# Sequence changes in a minibinder against an anticodon-binding domain protein

The target was an aminoacyl-tRNA synthetase class I anticodon-binding domain-containing protein from Candidatus Aminicenantes bacterium.

Target sequence: MLPYVREELKNSGLWVDEFENKQRKWFSRLVGLLKQRNRRITDFTPRARPFLSDDYPMEEEAVSKYLKDERLKLLLPKLIQDFSECGDFTAEKVETIIRKRAEKEGVKAALFIHALRVIVLGMKVSPGIFEVLELIGRRKTIKRVQAYFEMQ

Starting binder sequence: SEEEENIRGMIEEVEEALLEYRDSLREGVSEERAREMLEIGIKDVLQDYGPDDPELIRIAEELVRRFLS

Predicted structure:
Amino acid sequence: MLPYVREELKNSGLWVDEFENKQRKWFSRLVGLLKQRNRRITDFTPRARPFLSDDYPMEEEAVSKYLKDERLKLLLPKLIQDFSECGDFTAEKVETIIRKRAEKEGVKAALFIHALRVIVLGMKVSPGIFEVLELIGRRKTIKRVQAYFEMQ
Amino acid sequence: SEEEENIRGMIEEVEEALLEYRDSLREGVSEERAREMLEIGIKDVLQDYGPDDPELIRIAEELVRRFLS
């Protein structure tokens, strides 16, 4: 599995040697997370791209389905402010923050979860979103949300 | 309503996961592995919509049961 993934990422220009040393644990978590729902090993690289690069496609159907709710322009800035103010940016903490903000605003957490998935990954389906956000990280999550709404 | 939209969205995603299960079997994924991926997918869907909501859990389980029968 890992040697095949390494060669695929090298062929796509996404591999860095740190995945075998300084970032080995992080990269192993990414591989484990993505393989949970991959039918084919060749699905790995497209699904890994948003974790490895800021250059990833945004699926038009996903944007149309989940990023057009008018409430997001007001509510996502509040949520990413919560992210900027939290201590650790762990899957558990991120989940708590999302659910508490949704409750405070009287919306379903799914509103935020779907929007974040599309913004940070460019797609509407992923493994557990909170582990996704932890692996992407606080800085990139906030940056990608801000960048999306600046382009609107 | 917000509740009705939430339920409808969950149902749609559970059905998509079930179709993925079917497509996996057609592509030669073992039944054991396809079942494992389906179970993970249903848990992920419920986490998005309400992981502790007994009504959503019951609906998701019924959809799966009906599809697999």
């Amino acid at each position: 599995m890992l040697p095949y993934v390494r060669e695929e990422l090298k062929n796509s220009g996404l591999w860095v040697d740190e995945f075998e040393n300084k970032q080995r644990k992080w990269f192993s978590r990414l591989v484990g997370l993505l393989k949970q729902r991959n039918r084919r090993i060749t699905d790995f690289t497209p699904r890994a791209r948003p974790f490895l690069s800021d250059d990833y496609p945004m699926e038009e159907e996903a944007v149309s389905k989940y990023l057009k709710d008018e409430r997001l322009k007001l509510l996502l800035p509040k949520l990413i402010q919560d992210f900027s103010e939290c201590g650790d940016f762990t899957a558990e903490k991120v989940e708590t923050i999302i659910r508490k903000r949704a409750e405070k605003e009287g919306v379903k957490a799914a509103l935020f979860i779907h929007a974040l998935r599309v913004i940070v990954l460019g797609m509407k389906v992923s493994p557990g979103i909170f582990e996704v956000l932890e692996l992407i990280g606080r800085r990139k999550t906030i940056k990608r949300v801000q960048a999306y709404f600046e382009m609107q | 309503s917000e509740e009705e939209e939430n339920i409808r969205g969950m149902i749609e995603e559970v059905e998509e996961a079930l179709l993925e299960y079917r497509d996996s079997l057609r592509e030669g994924v073992s039944e054991e592995r396809a079942r494992e991926m389906l179970e993970i997918g249903i848990k992920d869907v419920l986490q998005d919509y309400g992981p502790d909501d007994p009504e959503l859990i019951r609906i998701a389980e019924e959809l799966v049961r009906r599809f697999l029968s």

All structures and binding outcomes here are computed predictions, with no measured affinities behind them.

## Q47→V/Y49→H

The variant Q47→V/Y49→H was a poorer predicted binder than the starting design, which remained the parent sequence (the best so far). In binder helix 2, Q47 had rested against target F130 and hydrogen-bonded through its backbone to target R99. Y49 had packed against target A110 and H114, hydrogen-bonding to the latter. The variant could not be placed reliably on the target. Both new side chains were shorter and may have fit less well, but their effects could not be separated.

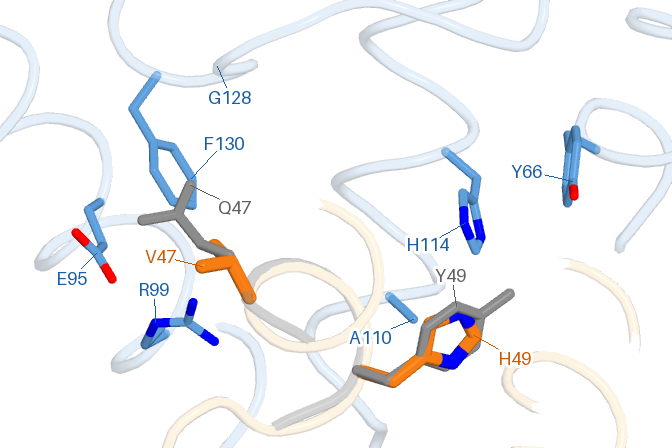
Q47→V/Y49→H near target R99, A110, H114 and F130, with old side chains in gray, new ones in orange and target residues in blue. Throughout, dashed lines are the polar contacts of just the one model drawn; a bond that most other predictions lack is treated as absent in the text.

## I40→T

I40→T left predicted binding about the same and was not kept. Threonine lay against target Q36 and R37 as isoleucine had, although binder R33 lost its hydrogen bond to the backbone of target Q36. This helix 2 position apparently did not need a large hydrophobic group.

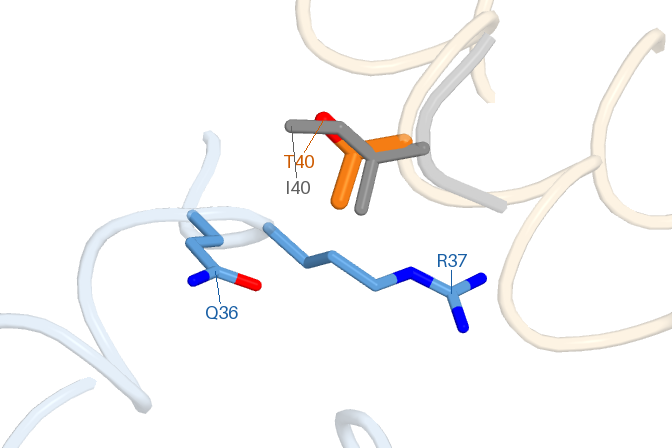
I40→T beside target Q36 and R37.

## E3→N

E3→N was expected to make little difference, and the parent sequence was retained. Near the start of helix 1, the salt bridge from E3 to target K108 became a hydrogen bond, which suggested that a neutral polar partner could serve this lysine. Binder R33 again lost its bond to the target Q36 backbone.

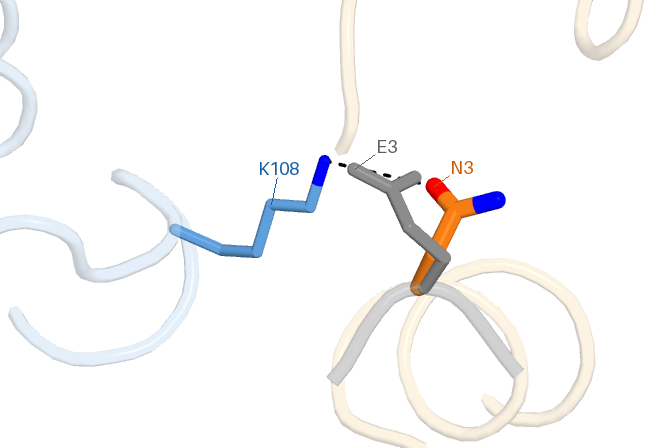
E3→N beside target K108.

## I40→N/Q47→R

I40→N/Q47→R was predicted to bind better and became the parent sequence. R47 preserved glutamine's contacts with target R99 and F130 while adding salt bridges to target E95 and E131. N40 still touched target Q36 but no longer R37. Elsewhere, binder D44 gained a hydrogen bond to the target G128 backbone, binder R33 lost its bond to Q36, and binder M37 came away from target R37.

A long, positive side chain reaching an acidic patch was a plausible source of the gain, but neither change was tested alone.

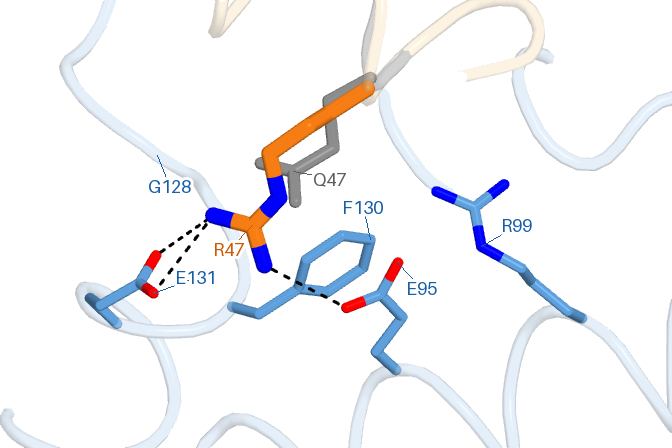
Q47→R among target E95, R99, F130 and E131.

## E3→A

E3→A was expected to hurt binding and was discarded. Alanine gave up the salt bridge to target K108 and made no lasting contact in its place, while binder N40 lost touch with target Q36. Since asparagine had been tolerated, the likely cost was leaving the lysine without a polar partner here.

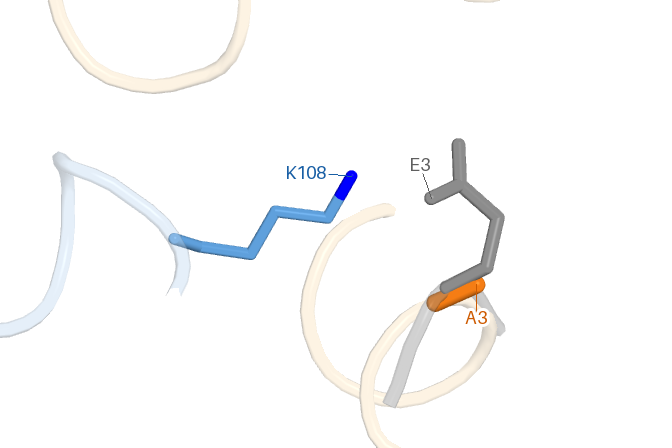
E3→A beside target K108.

## E27→F/R47→F

E27→F/R47→F was a much poorer predicted binder and was dropped. E27, in helix 1, had lain against target R39 and formed a salt bridge with it, while R47 had paired with target E95 and E131. No dependable pose emerged for the variant. Phenylalanine could supply neither charge, so lost ion pairs at either site, or both, may have been responsible.

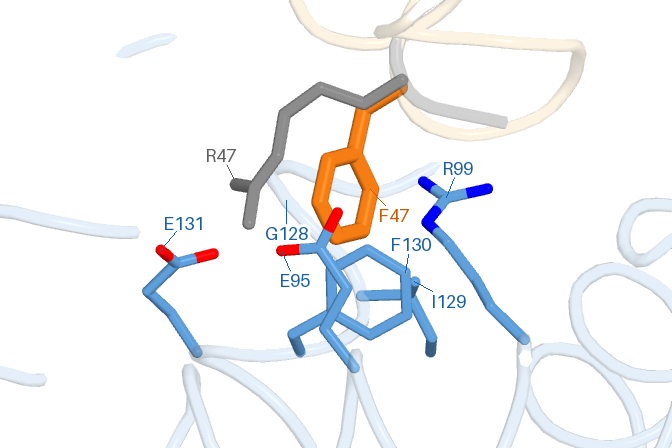
R47→F near target E95, R99, F130 and E131, with the variant superimposed on the earlier design's pose.

## E2→R

With E2→R, the binder was predicted to bind worse, so glutamate stayed. At the tip of helix 1, E2 had formed a salt bridge with target R71, packed against target K108 and hydrogen-bonded to its backbone. Arginine lost these contacts and brought a positive charge close to R71, probably turning attraction into repulsion.

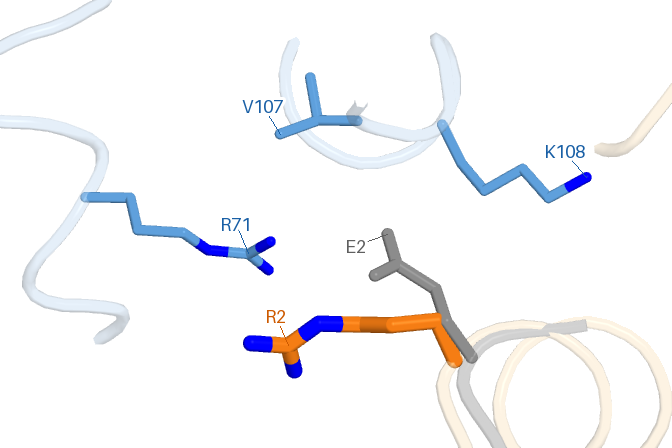
E2→R near target R71 and K108.

## Y49→F/P51→I

Y49→F/P51→I was predicted to bind far worse and was set aside. Phenylalanine lacked the hydroxyl that let Y49 hydrogen-bond to target H114. Isoleucine replaced a proline that had rested on target R99 and may have stiffened the loop after helix 2. The variant's placement was too uncertain to show which change mattered.

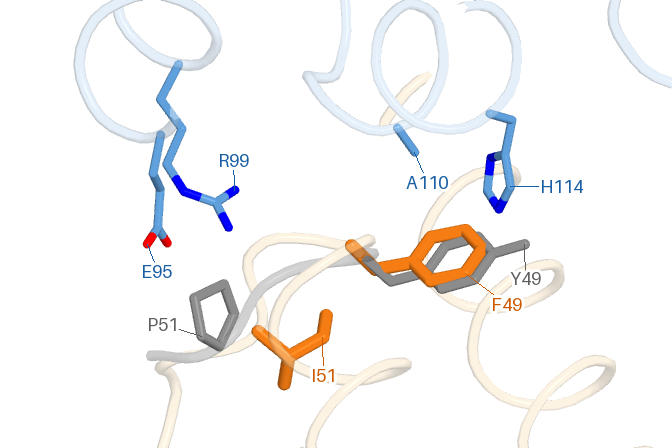
Y49→F/P51→I near target R99, A110 and H114.

## G41→A

G41→A gave a better predicted binder and was carried forward. Glycine in helix 2 had only grazed target R37, whereas alanine's methyl group packed against it. The change probably filled a small gap, and alanine's greater preference for helices may also have contributed.

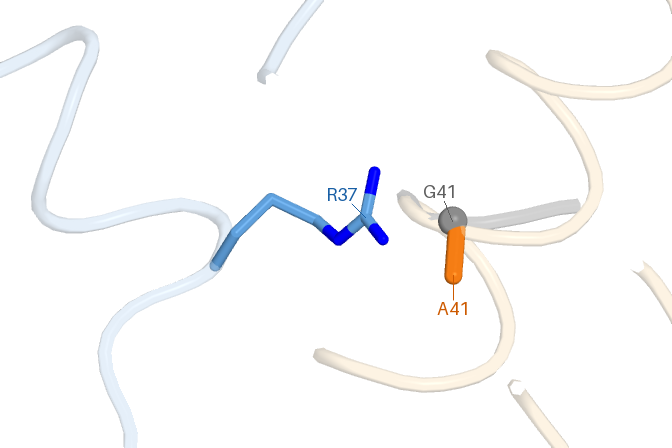
G41→A beside target R37.

## N6→H

N6→H was expected to help binding and joined the parent sequence. Histidine in helix 1 lay against target K108, as asparagine had. Binder E2 lost its packing and backbone hydrogen bond with K108, and binder Y49 came away from target A110. The ring may have offered the lysine a broader surface, but the contacts did not explain the gain.

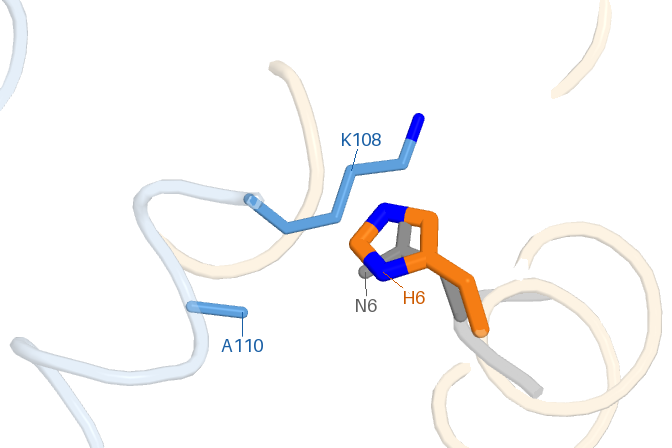
N6→H near target K108 and A110.

## A41→Q/D44→Q

The helix 2 variant A41→Q/D44→Q was predicted to bind worse and was not adopted. Q41 kept the packing against target R37 and added a hydrogen bond to it. Q44 touched target P127 and G128 but lacked aspartate's salt bridge to R37. Binder E20 picked up a salt bridge to that arginine, and binder S24 lost contact with target R39. The new bonds may not have made up for the charge removed at 44, although the bulkier residue at 41 could also have been the cause.

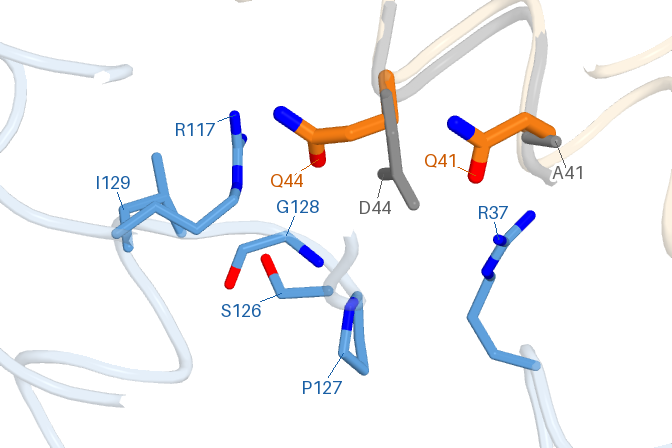
A41→Q/D44→Q near target R37, P127 and G128.

## D23→E/D48→H

D23→E/D48→H was expected to hurt binding considerably, and the parent sequence stood. D23, in helix 1, had scarcely reached target R39. D48, in helix 2, had packed against target I113 and formed a salt bridge with target R117. The variant had no trustworthy bound arrangement. Replacing that acid with a bulkier, mostly neutral ring seemed the likelier cause, as the change at 23 conserved charge, but neither was isolated.

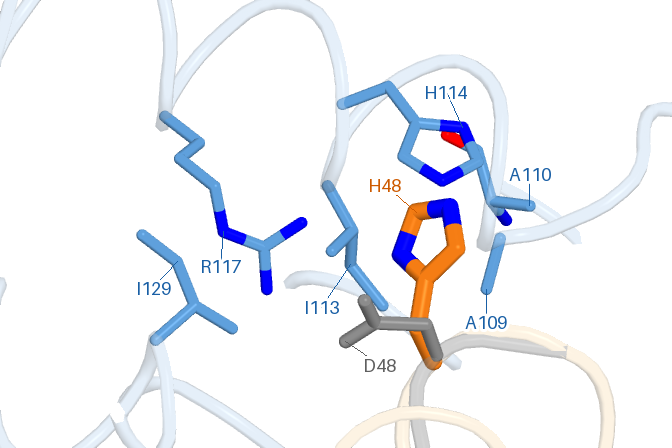
D48→H near target I113, H114 and R117, with the variant overlaid on the earlier design's pose.

## E3→G

E3→G made a much poorer predicted binder and was rejected. Like alanine, glycine lost the salt bridge to target K108 and held no stable contact with the target. It may also have loosened the start of helix 1, which would fit the larger penalty, although the parent sequence had changed since the alanine variant.

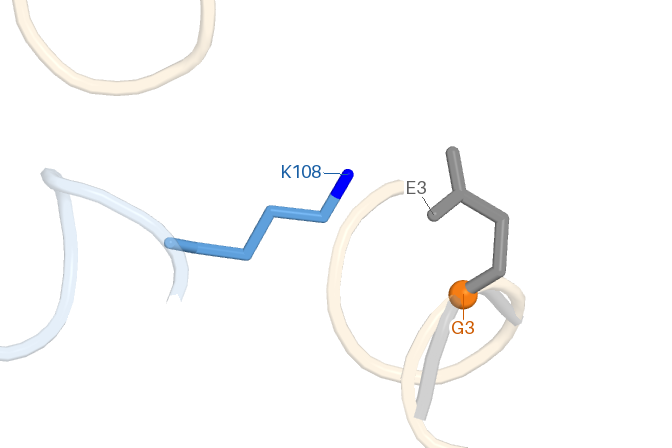
E3→G beside target K108.

## V29→Y

Predicted binding was essentially unchanged by V29→Y, which was not carried forward. From the loop between helices 1 and 2, valine had only brushed target R39. Tyrosine packed against that arginine and hydrogen-bonded to its backbone. Binder N40 regained contact with target Q36, but binder S24 lost its contact with R39, so gains and losses may have cancelled.

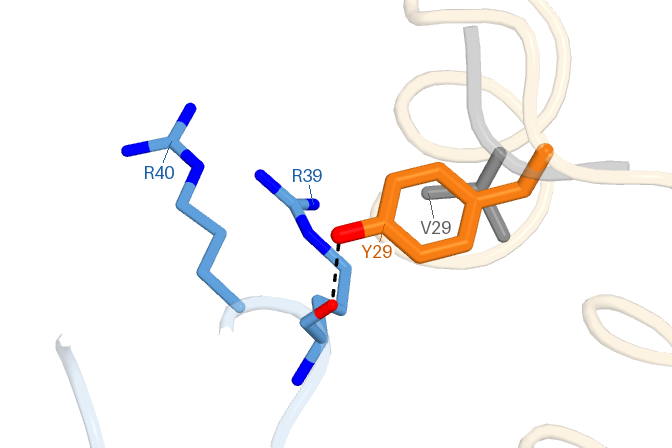
V29→Y near target R39 and R40.

## E2→K

E2→K was predicted to bind much worse and was not retained. As with arginine, the salt bridge to target R71 gave way to a close approach of like charges. A salt bridge gained between binder E20 and target R37 apparently did not compensate.

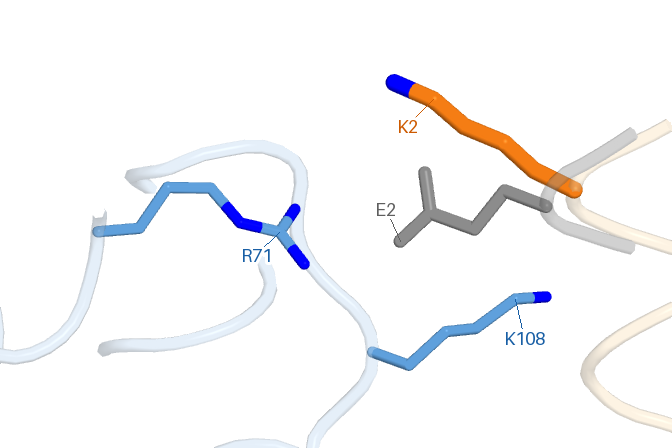
E2→K near target R71 and K108.

## E2→F

For E2→F, predicted binding was far poorer, and the parent sequence was kept. Phenylalanine lost the salt bridge to target R71 and found no consistent contact, while binder E27 lost a salt bridge to target R40. Because an uncharged residue also hurt, repulsion alone could not explain the results at position 2. The acid itself appeared to matter.

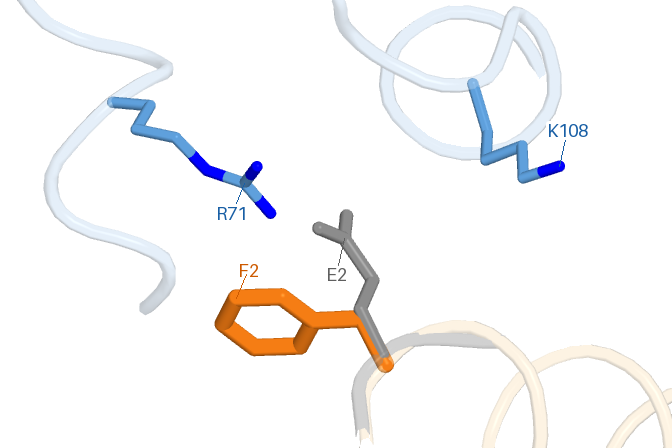
E2→F near target R71 and K108.

## E20→P

E20→P was a poorer predicted binder and was left out. In the parent sequence, E20 had been only marginally in contact with target R37 and R39, and proline just grazed R39. So small a difference explained little. More likely, proline disturbed helix 1, since it cannot donate a backbone hydrogen bond.

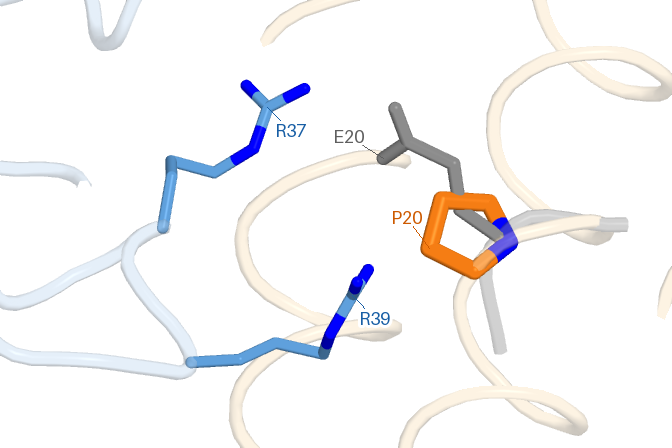
E20→P near target R37 and R39.

## The final design

The best design combined N6→H/I40→N/G41→A/Q47→R. It was predicted to bind far better than the starting design, with a confidently modelled interface.

Final binder sequence: SEEEEHIRGMIEEVEEALLEYRDSLREGVSEERAREMLENAIKDVLRDYGPDDPELIRIAEELVRRFLS

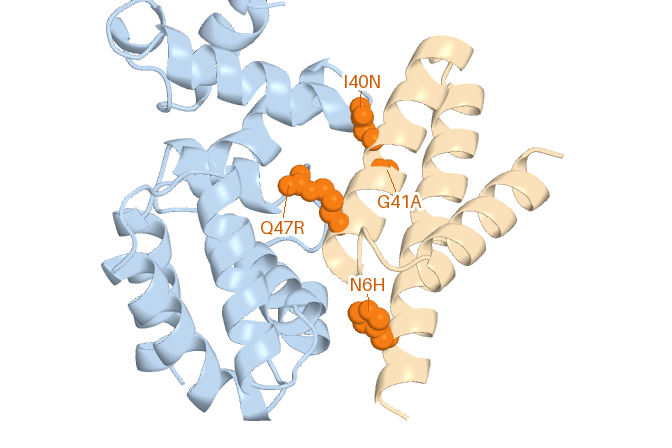
The final complex, with the target in pale blue, the binder in pale orange and side chains that differ from the start as orange spheres.

## What the predictions favored against this target

The target presented a largely basic surface, and the predictions favored meeting it with acids. The clearest case was binder E2 opposite target R71, where positive and aromatic replacements all hurt. Binder position 3 needed an acidic or polar partner for target K108, with glutamate and asparagine both serving. Binder E27 paired with target R39 and R40, D44 with target R37, and D48 with target R117, though these three were only changed alongside other residues. Binder E12 and E13 met target K65 and H114 but were never varied.

The acidic patch at target E95 and E131 was the exception. Binder R47 reached both residues while resting on target F130, and it arrived in a favored pair with N40, which ended up hydrogen-bonded to the target Q36 backbone.

For packing, the predictions preferred alanine over glycine at binder 41, against target R37, and histidine over asparagine at binder 6, against target K108. Binder Y49 and P51 sat on target H114 and R99, and every variant that altered them fared worse, always with two changes at once.

The predictions argued against positive charge near target R71, alanine or glycine at binder 3, proline at binder 20, and paired changes that removed established salt bridges. Extra contacts alone, as with tyrosine at binder 29, did not ensure better predicted binding.